# Minibinder mutations against a DUF4468 protein

The target was a DUF4468 domain-containing protein from Bacteroidaceae, possibly just one domain of it. All structures and outcomes here were predicted by computation, and none was measured.

Target sequence: MKMKKLILFISLAFIGAIGAYAQKTTVRMQETQARLLDVTSNAYVKPLTVELQIDKSKGRVKDEWTLTREQAEQEMNGDLINIRSYAIYMSSQKHNADVIVAATFNVKTNEDGNGYKVTVIGYPATFINWKTAEASDYEWIRMEKTLTTADKDKIAAVIK

Starting 88-residue minibinder: RERERREVYIAFRLSSAARGRADNDDLSDEDIAAARKLLFNAFNRFDFSSDLRAALDDSDDPANAKIRVIIKATPDGSIIIIIRIRFS

In silico complex, binder last:
Amino acid sequence: MKMKKLILFISLAFIGAIGAYAQKTTVRMQETQARLLDVTSNAYVKPLTVELQIDKSKGRVKDEWTLTREQAEQEMNGDLINIRSYAIYMSSQKHNADVIVAATFNVKTNEDGNGYKVTVIGYPATFINWKTAEASDYEWIRMEKTLTTADKDKIAAVIK
Amino acid sequence: RERERREVYIAFRLSSAARGRADNDDLSDEDIAAARKLLFNAFNRFDFSSDLRAALDDSDDPANAKIRVIIKATPDGSIIIIIRIRFS
Repeated sequence: MKMKKLILFISLAFIGAIGAYAQKTTVRMQETQARLLDVTSNAYVKPLTVELQIDKSKGRVKDEWTLTREQAEQEMNGDLINIRSYAIYMSSQKHNADVIVAATFNVKTNEDGNGYKVTVIGYPATFINWKTAEASDYEWIRMEKTLTTADKDKIAAVIK
Repeated sequence: RERERREVYIAFRLSSAARGRADNDDLSDEDIAAARKLLFNAFNRFDFSSDLRAALDDSDDPANAKIRVIIKATPDGSIIIIIRIRFS
């Protein structure tokens, strides 16, 4: 039997340590295959813009979720990625949010050895102001005075 | 003139999606639902969540960050996700 290897994402562009110093603008670029985001989707996604609003009243939250061994095996196929997605979904629902941004995730065995305790730490946030994307939505990149020409070129290359 | 403003751009290309479409129609509930699912998975599965965390952890007031997400289809059928985080 051959084990399926986790496909590791390779960051194609990292702007380097110069961007880490008091740099006001950081540009990161990544490339991956769409199936890794949604293995069940045959649907397309229309170009759009949306804002992501962090819930000011909640700040950074910490949630713990207990999973039985059966839940983890049966519903999540024992897969850490699925367990993470479930726990983040549960935290999102608890906080009346769409996602938990900047999430950290920890899994460990319950004290009795029968199941898992999952910790989620992050910022609950909601999507607001959904709009169809237009060319003008990308014009701000060209007009942003704090971006270097090189940064603008990198973003423009991705947008192409 | 210098301002204490932090901006982070994360650009993400889905090079094998083949799912882009023209953007000349209004968004339906189904279009929004598909985008929610895509973005939820993106925030959960990729290192740009760690990039976003690094930017928010450096902020004095992360709850006031202005986060905008842009999804665009390219002519070759790729999908691009751009996340802009602006602080203050």

The site included a target strand around Leu48–Leu52, which paired with the binder's second strand, and a hydrophobic surface of target Val99, Val101, Phe127 and Trp130, covered by the binder's first helix. The binder's first strand ran along target Thr26–Thr32. Each candidate carried mutations in the template, meaning the best binder so far, and was compared with it.

## Candidate 1

Asp47→Thr/Phe48→Leu/Arg68→Gly changed two second-helix residues without steady contacts and a second-strand arginine salt-bridged to target Asp137. Predicted affinity stood below the template's. The pose shifted, Thr47 and Gly68 only grazed the target, and Leu48 stayed free. Losing the salt bridge was a plausible cause, as was glycine's poor fit to strands.

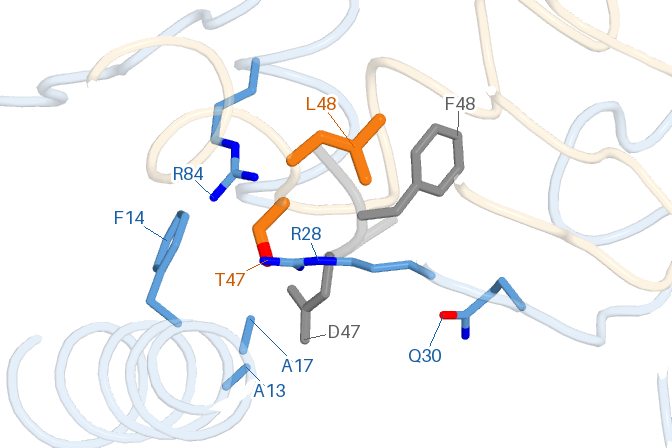
Asp47→Thr/Phe48→Leu near target Phe14, Ala17 and Arg28, with old side chains gray, new ones orange and target residues blue. Here and below, any dashes link polar atoms that lie close in one sampled model; the text counts only contacts that most of the models share.

## Candidate 2

In Tyr9→Glu/Arg45→His/Ile80→Phe, the first-strand tyrosine had touched target Val27 and Trp140, the loop arginine target Ile81, and the third-strand isoleucine target Val158 and Ile159. The computed verdict was inconsequential. In a shifted pose, Glu9 kept its backbone pairing and hydrogen-bonded to the backbone of target Arg142 and Met143. His45 added target Leu36 and Leu37, and Phe80 met target Met29. Gains and losses apparently balanced.

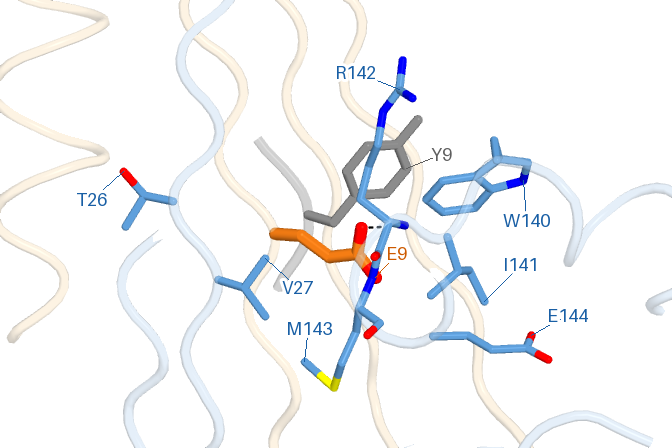
Tyr9→Glu near target Trp140, Arg142 and Met143.

## Candidate 3

Ile10→Tyr/Arg13→Glu/Ala17→Ser replaced two barely engaged residues and a first-strand arginine whose backbone bonded to target Gln30 and Thr32. This form was predicted to grip just as tightly as the template. Tyr10 lay against target Arg28, while Glu13 and Ser17 made no lasting contact, suggesting that the bonds at position 13 were dispensable.

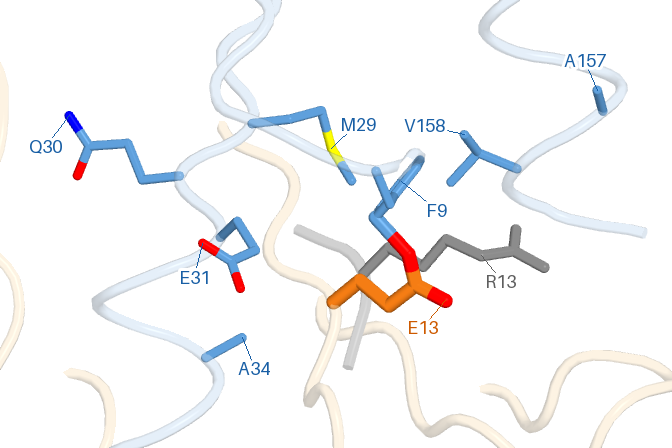
Arg13→Glu near target Met29, Gln30 and Glu31.

## Candidate 4

Tyr9→Val/Ala35→Ile/Ile70→Tyr altered the first-strand tyrosine, a first-helix alanine against target Leu48 and Trp130, and a second-strand isoleucine against target Thr49, Tyr138 and Trp140. The variant was expected to associate less readily than the template. Val9 lost its backbone pairing and met target Met143, Ile35 kept its partners, and Tyr70 reached further. The pose shifted, perhaps to accommodate the added bulk at binder positions 35 and 70.

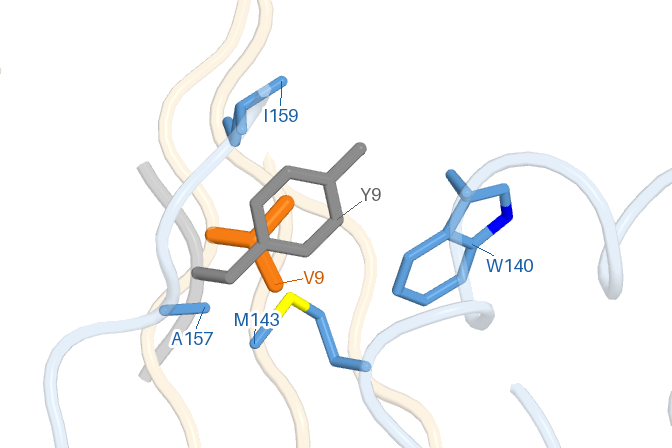
Tyr9→Val near target Trp140 and Met143, with the old binder overlaid on the new pose.

## Candidate 5

Before Phe46→Trp/Leu52→Glu/Arg68→Tyr, the two second-helix residues had touched target Leu36/Leu37 and Val101 respectively, and the arginine had paired with target Asp137. Modelled engagement faded. Trp46 and Glu52 both met target Arg28 in a shifted pose, and Tyr68 rested on target Thr49 and Trp140. The new salt bridge from Glu52 probably could not repay the original one and the lost hydrophobic packing.

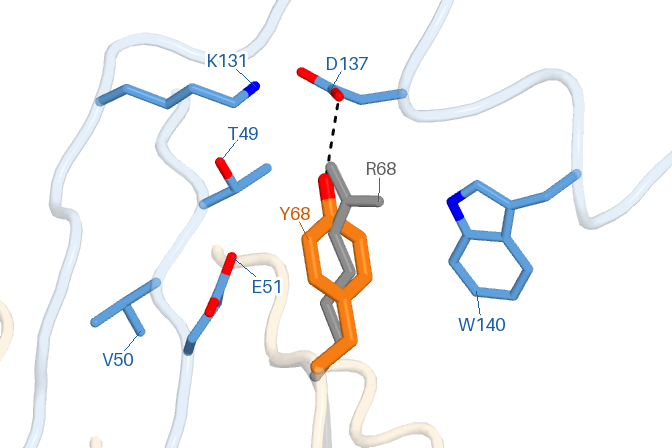
Arg68→Tyr near target Thr49, Asp137 and Trp140.

## Candidate 6

Arg6→Lys/Phe12→Thr/Asn41→Asp changed a free arginine, a first-strand phenylalanine against target Gln30, Thr32 and Leu37, and a first-helix asparagine also against Leu37. Predicted affinity stood level with the template's. Lys6 and Thr12 had no steady partners, and Asp41 touched target Leu36. The ring's packing seemed to contribute little.

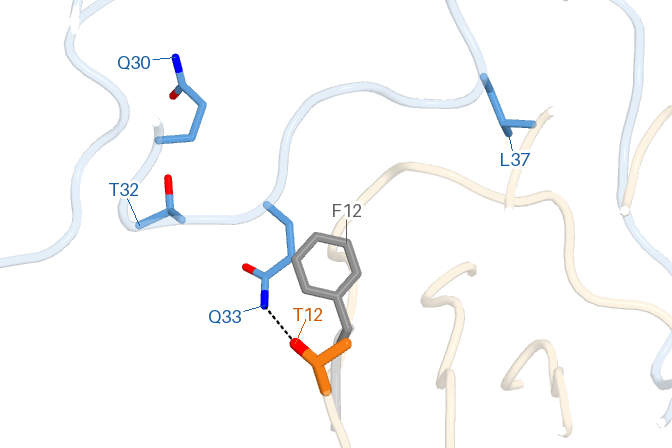
Phe12→Thr near target Gln30, Thr32 and Leu37.

## Candidate 7

Glu7→Leu/Ala35→Asn/Phe43→Glu replaced a lightly engaged first-strand glutamate, the alanine beside target Trp130, and a first-helix phenylalanine against target Leu52, Val101 and Phe127. The computed verdict was detrimental. The pose shifted, with Leu7 bonding to the backbone of target Lys24 and Asn35 to that of target Lys46. Glu43 touched only target Val99. Putting a carboxylate on this hydrophobic surface was the likeliest cost.

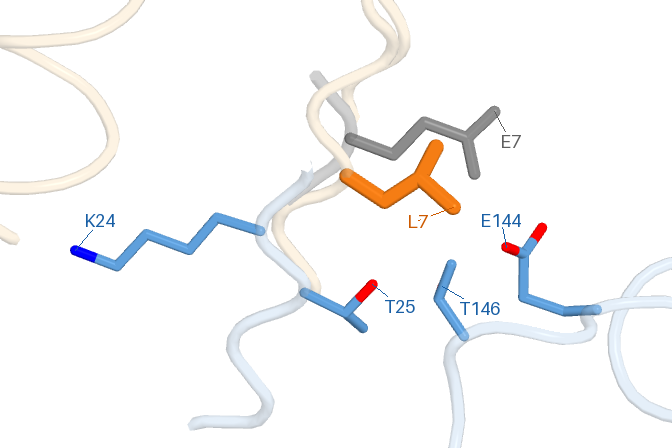
Glu7→Leu near target Lys24 and Glu144.

## Candidate 8

Phe48→Met/Pro62→Asn/Ile70→Glu changed the free phenylalanine, a loop proline against target Tyr123, and the isoleucine against target Tyr138 and Trp140. This form was predicted to grip far less tightly. Met48 and Asn62 held no steady contacts, while Glu70 left the aromatic rings and sat close to target Asp137. Repulsion between the two acids probably compounded the lost packing.

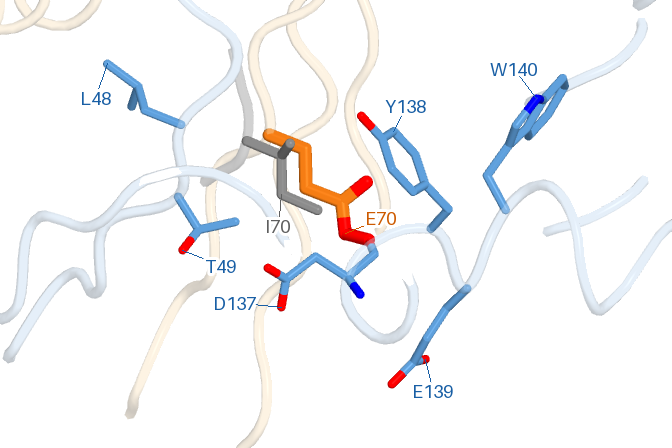
Ile70→Glu near target Thr49, Asp137 and Trp140.

## Candidate 9

Arg3→His/Ile10→Leu/Arg53→Gln altered two peripheral residues and a second-helix arginine that had touched target Ala102 and Thr104 and bonded to the Ala103 backbone. The variant was expected to associate as readily as the template. All three replacements merely brushed the target, so the arginine's hydrogen bond appeared nonessential.

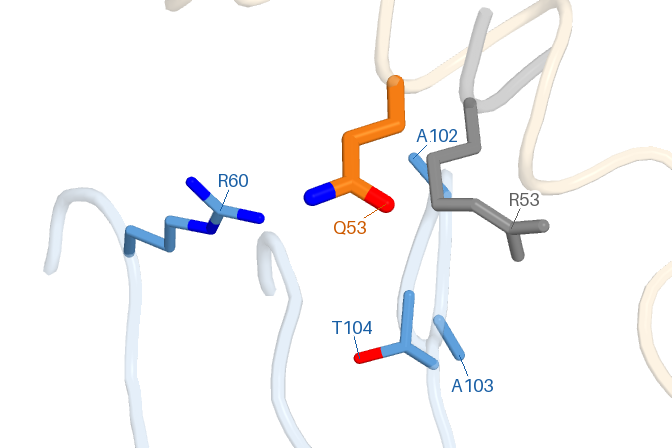
Arg53→Gln near target Arg60, Ala102, Ala103 and Thr104.

## Candidate 10

Glu7→Gln/Ala17→Leu/Val69→Tyr changed two marginal residues and a second-strand valine that had both packed against and backbone-paired with target Val50. Modelled engagement faded sharply. Gln7 and Leu17 stayed marginal, while Tyr69 kept the pairing and added target Leu52 and Phe127. Binder Leu52 and Ile67 each lost a contact, so the large ring may have crowded the core.

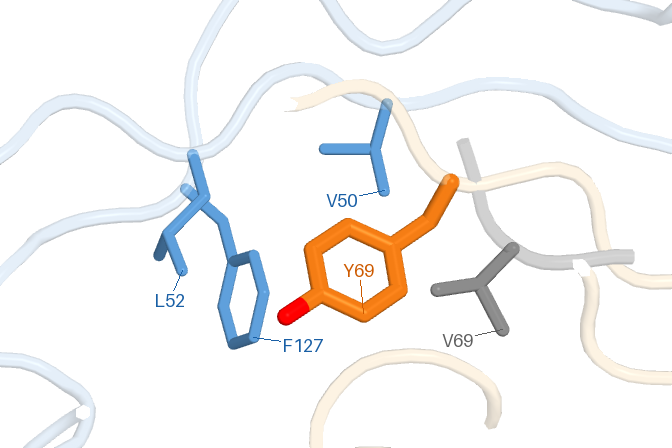
Val69→Tyr near target Val50, Leu52 and Phe127.

## Candidate 11

Ala17→Gln/Arg36→Gln/Arg53→Tyr replaced the loop alanine, a first-helix arginine salt-bridged to target Asp98, and the arginine beside target Ala103. Predicted affinity matched the template's. Gln17 was free, Gln36 hydrogen-bonded to target Asp98 and touched Phe127 and Trp130, and Tyr53 bonded to target Arg60. Neutral polar groups seemed adequate substitutes for both arginines.

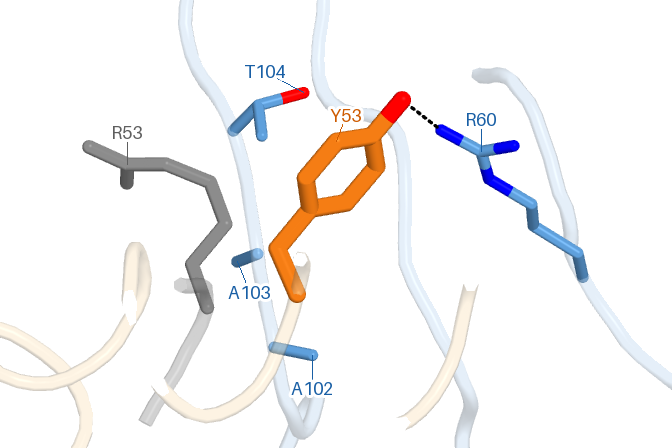
Arg53→Tyr near target Arg60 and Thr104.

## Candidate 12

In Arg21→Gln/Ile32→Phe/Ile71→Val, the loop arginine had touched target Tyr44, the first-helix isoleucine target Trp130, and the second-strand isoleucine target Val45 and Leu48. The computed verdict was strongly detrimental. Gln21 barely reached its partner, Phe32 kept its own, and Val71 retained only backbone pairing. The pose shifted and binder Asp31 lost its salt bridge to target Lys46. Thinner packing and a bulkier position 32 may together have unsettled this region.

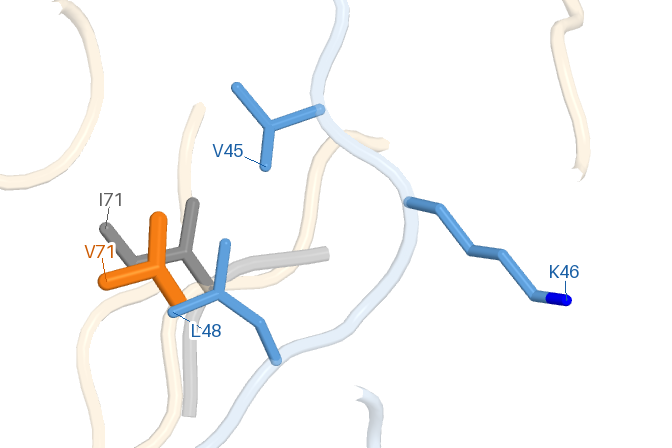
Ile71→Val near target Val45, Lys46 and Leu48.

## Candidate 13

Ala11→Phe/Ala63→Val/Ile70→Ala changed a first-strand alanine backbone-paired with target Arg28 and Gln30, a loop alanine against target Lys56, and the isoleucine against target Tyr138 and Trp140. This form was predicted to grip more tightly and became the template. In a shifted pose, Phe11 traded its pairing for packing against target Val27, Met143 and Glu144. Val63 added target Ile54 and Tyr123, and Ala70 met target Trp140 and Ile141. The small alanine may have let that target helix settle closer, though no mutation was tested alone.

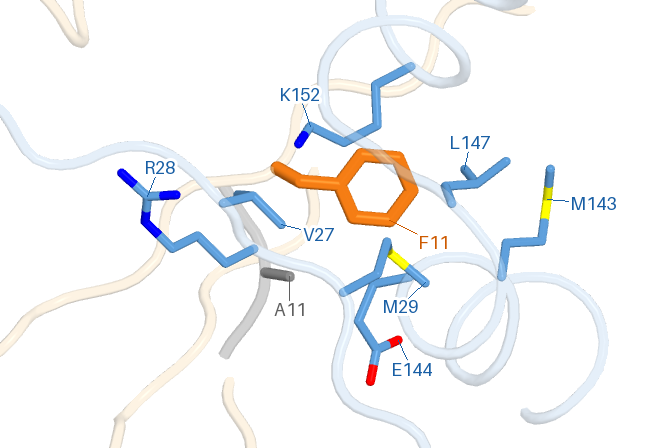
Ala11→Phe near target Val27, Met143 and Glu144.

## Candidate 14

Arg13→Lys/Asp31→Val/Arg45→Asp altered residues that, in the new template, grazed target Gln30, grazed target Leu48 and lacked a partner, respectively. The variant was expected to associate as readily as the template. The pose shifted, but Lys13 was free and Val31 and Asp45 only brushed target Leu48 and Arg84. Such slight involvement probably explained the tolerance.

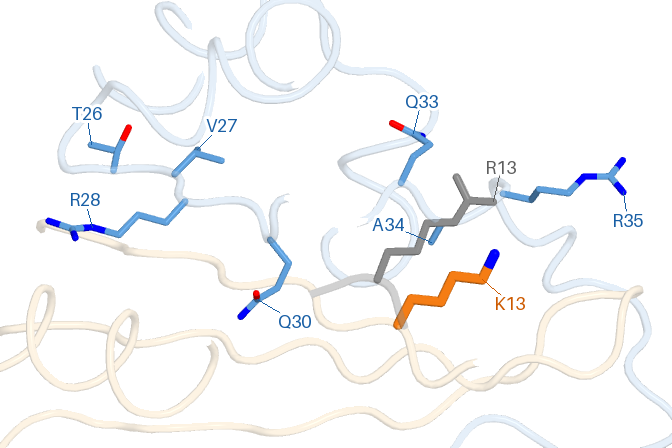
Arg13→Lys near target Arg28 and Gln30.

## Candidate 15

Arg6→Lys/Leu52→Phe/Ile82→Leu replaced the free arginine, the leucine against target Val101, and a third-strand isoleucine against target Trp140 and Ile141. Modelled engagement remained steady. Lys6 stayed free, Phe52 moved to target Ala102 as the pose shifted, and Leu82 kept both partners and added target Glu144. Exchanging one hydrophobic group for another apparently preserved enough packing.

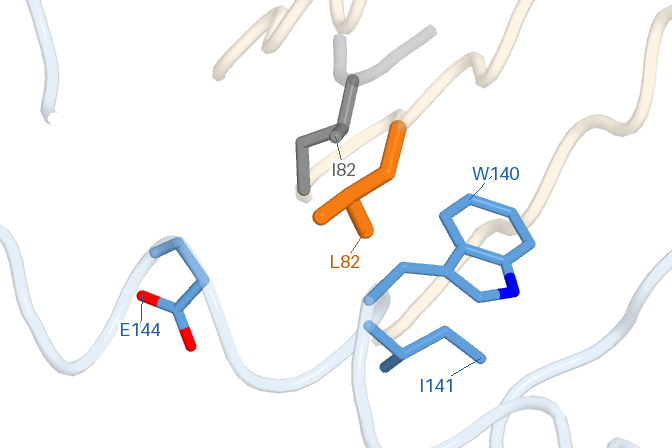
Ile82→Leu near target Trp140, Ile141 and Glu144.

## Candidate 16

Arg6→Ile/Ala70→Glu/Ile79→Val changed two strand residues without steady contacts and the alanine against target Trp140 and Ile141. Predicted affinity stood far below the template's. The binder adopted a different pose, with Ile6 and Val79 still free and Glu70 scarcely reaching target Ile141. As in candidate 8, an acid at position 70 was the main suspect.

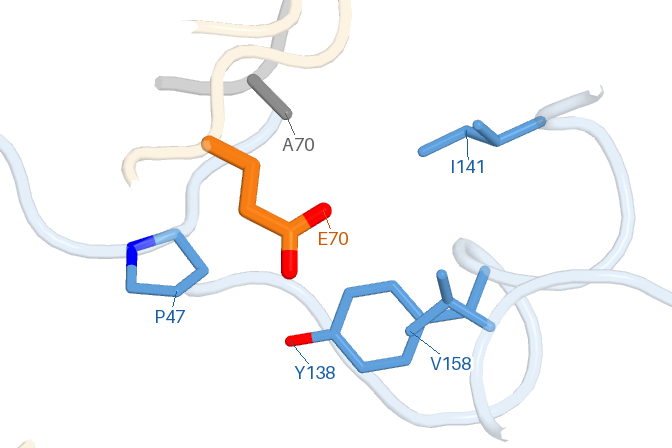
Ala70→Glu near target Tyr138 and Ile141, with the old binder overlaid on the new pose.

## Candidate 17

Asn44→Ser/Phe46→Pro/Arg68→Lys replaced a first-helix asparagine against target Ile88, a now unengaged phenylalanine, and the arginine touching target Glu51, Trp140 and Asp137. The computed verdict was beneficial, and this became the template. In a shifted pose, Ser44 met target Ser85 and Pro46 nestled against target Arg84 and Phe105. Lys68 kept the Asp137 salt bridge and lay on target Thr49 and Trp140. Proline suits the start of a helix, and its new packing may have helped, but the contributions could not be separated.

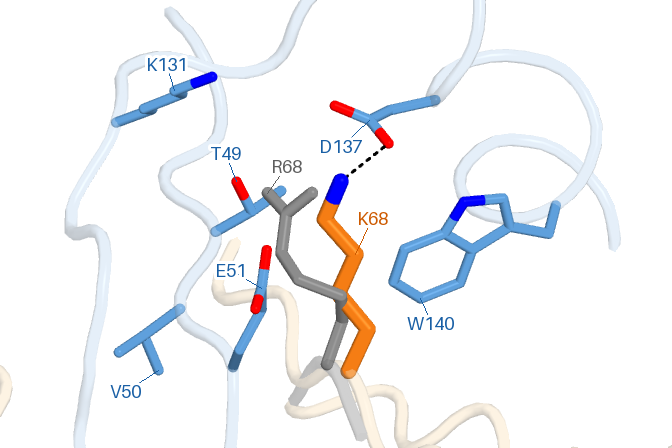
Arg68→Lys near target Thr49, Asp137 and Trp140.

## What the target wants

Candidate 17 was the best overall, carrying Ala11→Phe/Asn44→Ser/Phe46→Pro/Ala63→Val/Arg68→Lys/Ile70→Ala. It was predicted to bind far better than the starting design, with a confidently modelled interface.

Final binder: RERERREVYIFFRLSSAARGRADNDDLSDEDIAAARKLLFNAFSRPDFSSDLRAALDDSDDPVNAKIKVAIKATPDGSIIIIIRIRFS

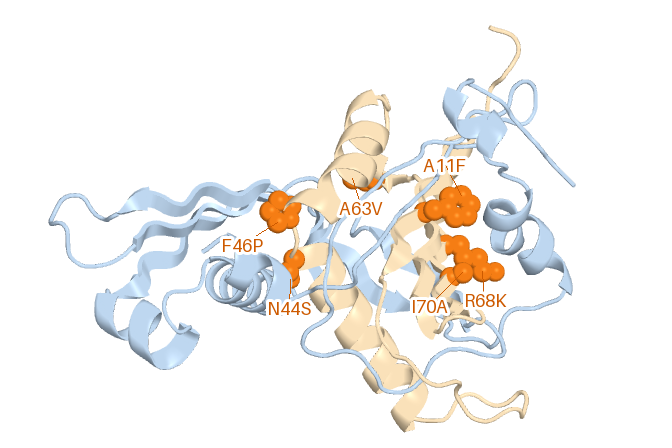
The whole final complex, with the target pale blue, the binder pale orange and side chains that differ from the start as orange spheres.

The predictions favored a binder strand, Ile67–Ala73, paired with the target's backbone. Along it, they favored a positive charge at 68 for target Asp137, valine at 69, a small nonpolar residue at 70 for target Trp140 and Ile141, and isoleucine at 71 for target Leu48. Hydrophobic binder residues Ile32, Ala35, Leu39, Phe40 and Phe43 covered the target surface spanning Trp130, Phe127 and Val99, although positions 39 and 40 were never varied. Binder Phe11, Pro46 and Val63 added nonpolar packing around this core, while positions 6, 13, 45 and 53 tolerated varied replacements.

Because mutations came in threes, blame remained an inference. The predictions argued most strongly against glutamate at binder position 70, and also against tyrosine at 69, trimming 71, acids at 43 or 52, and losing the positive charge at 68.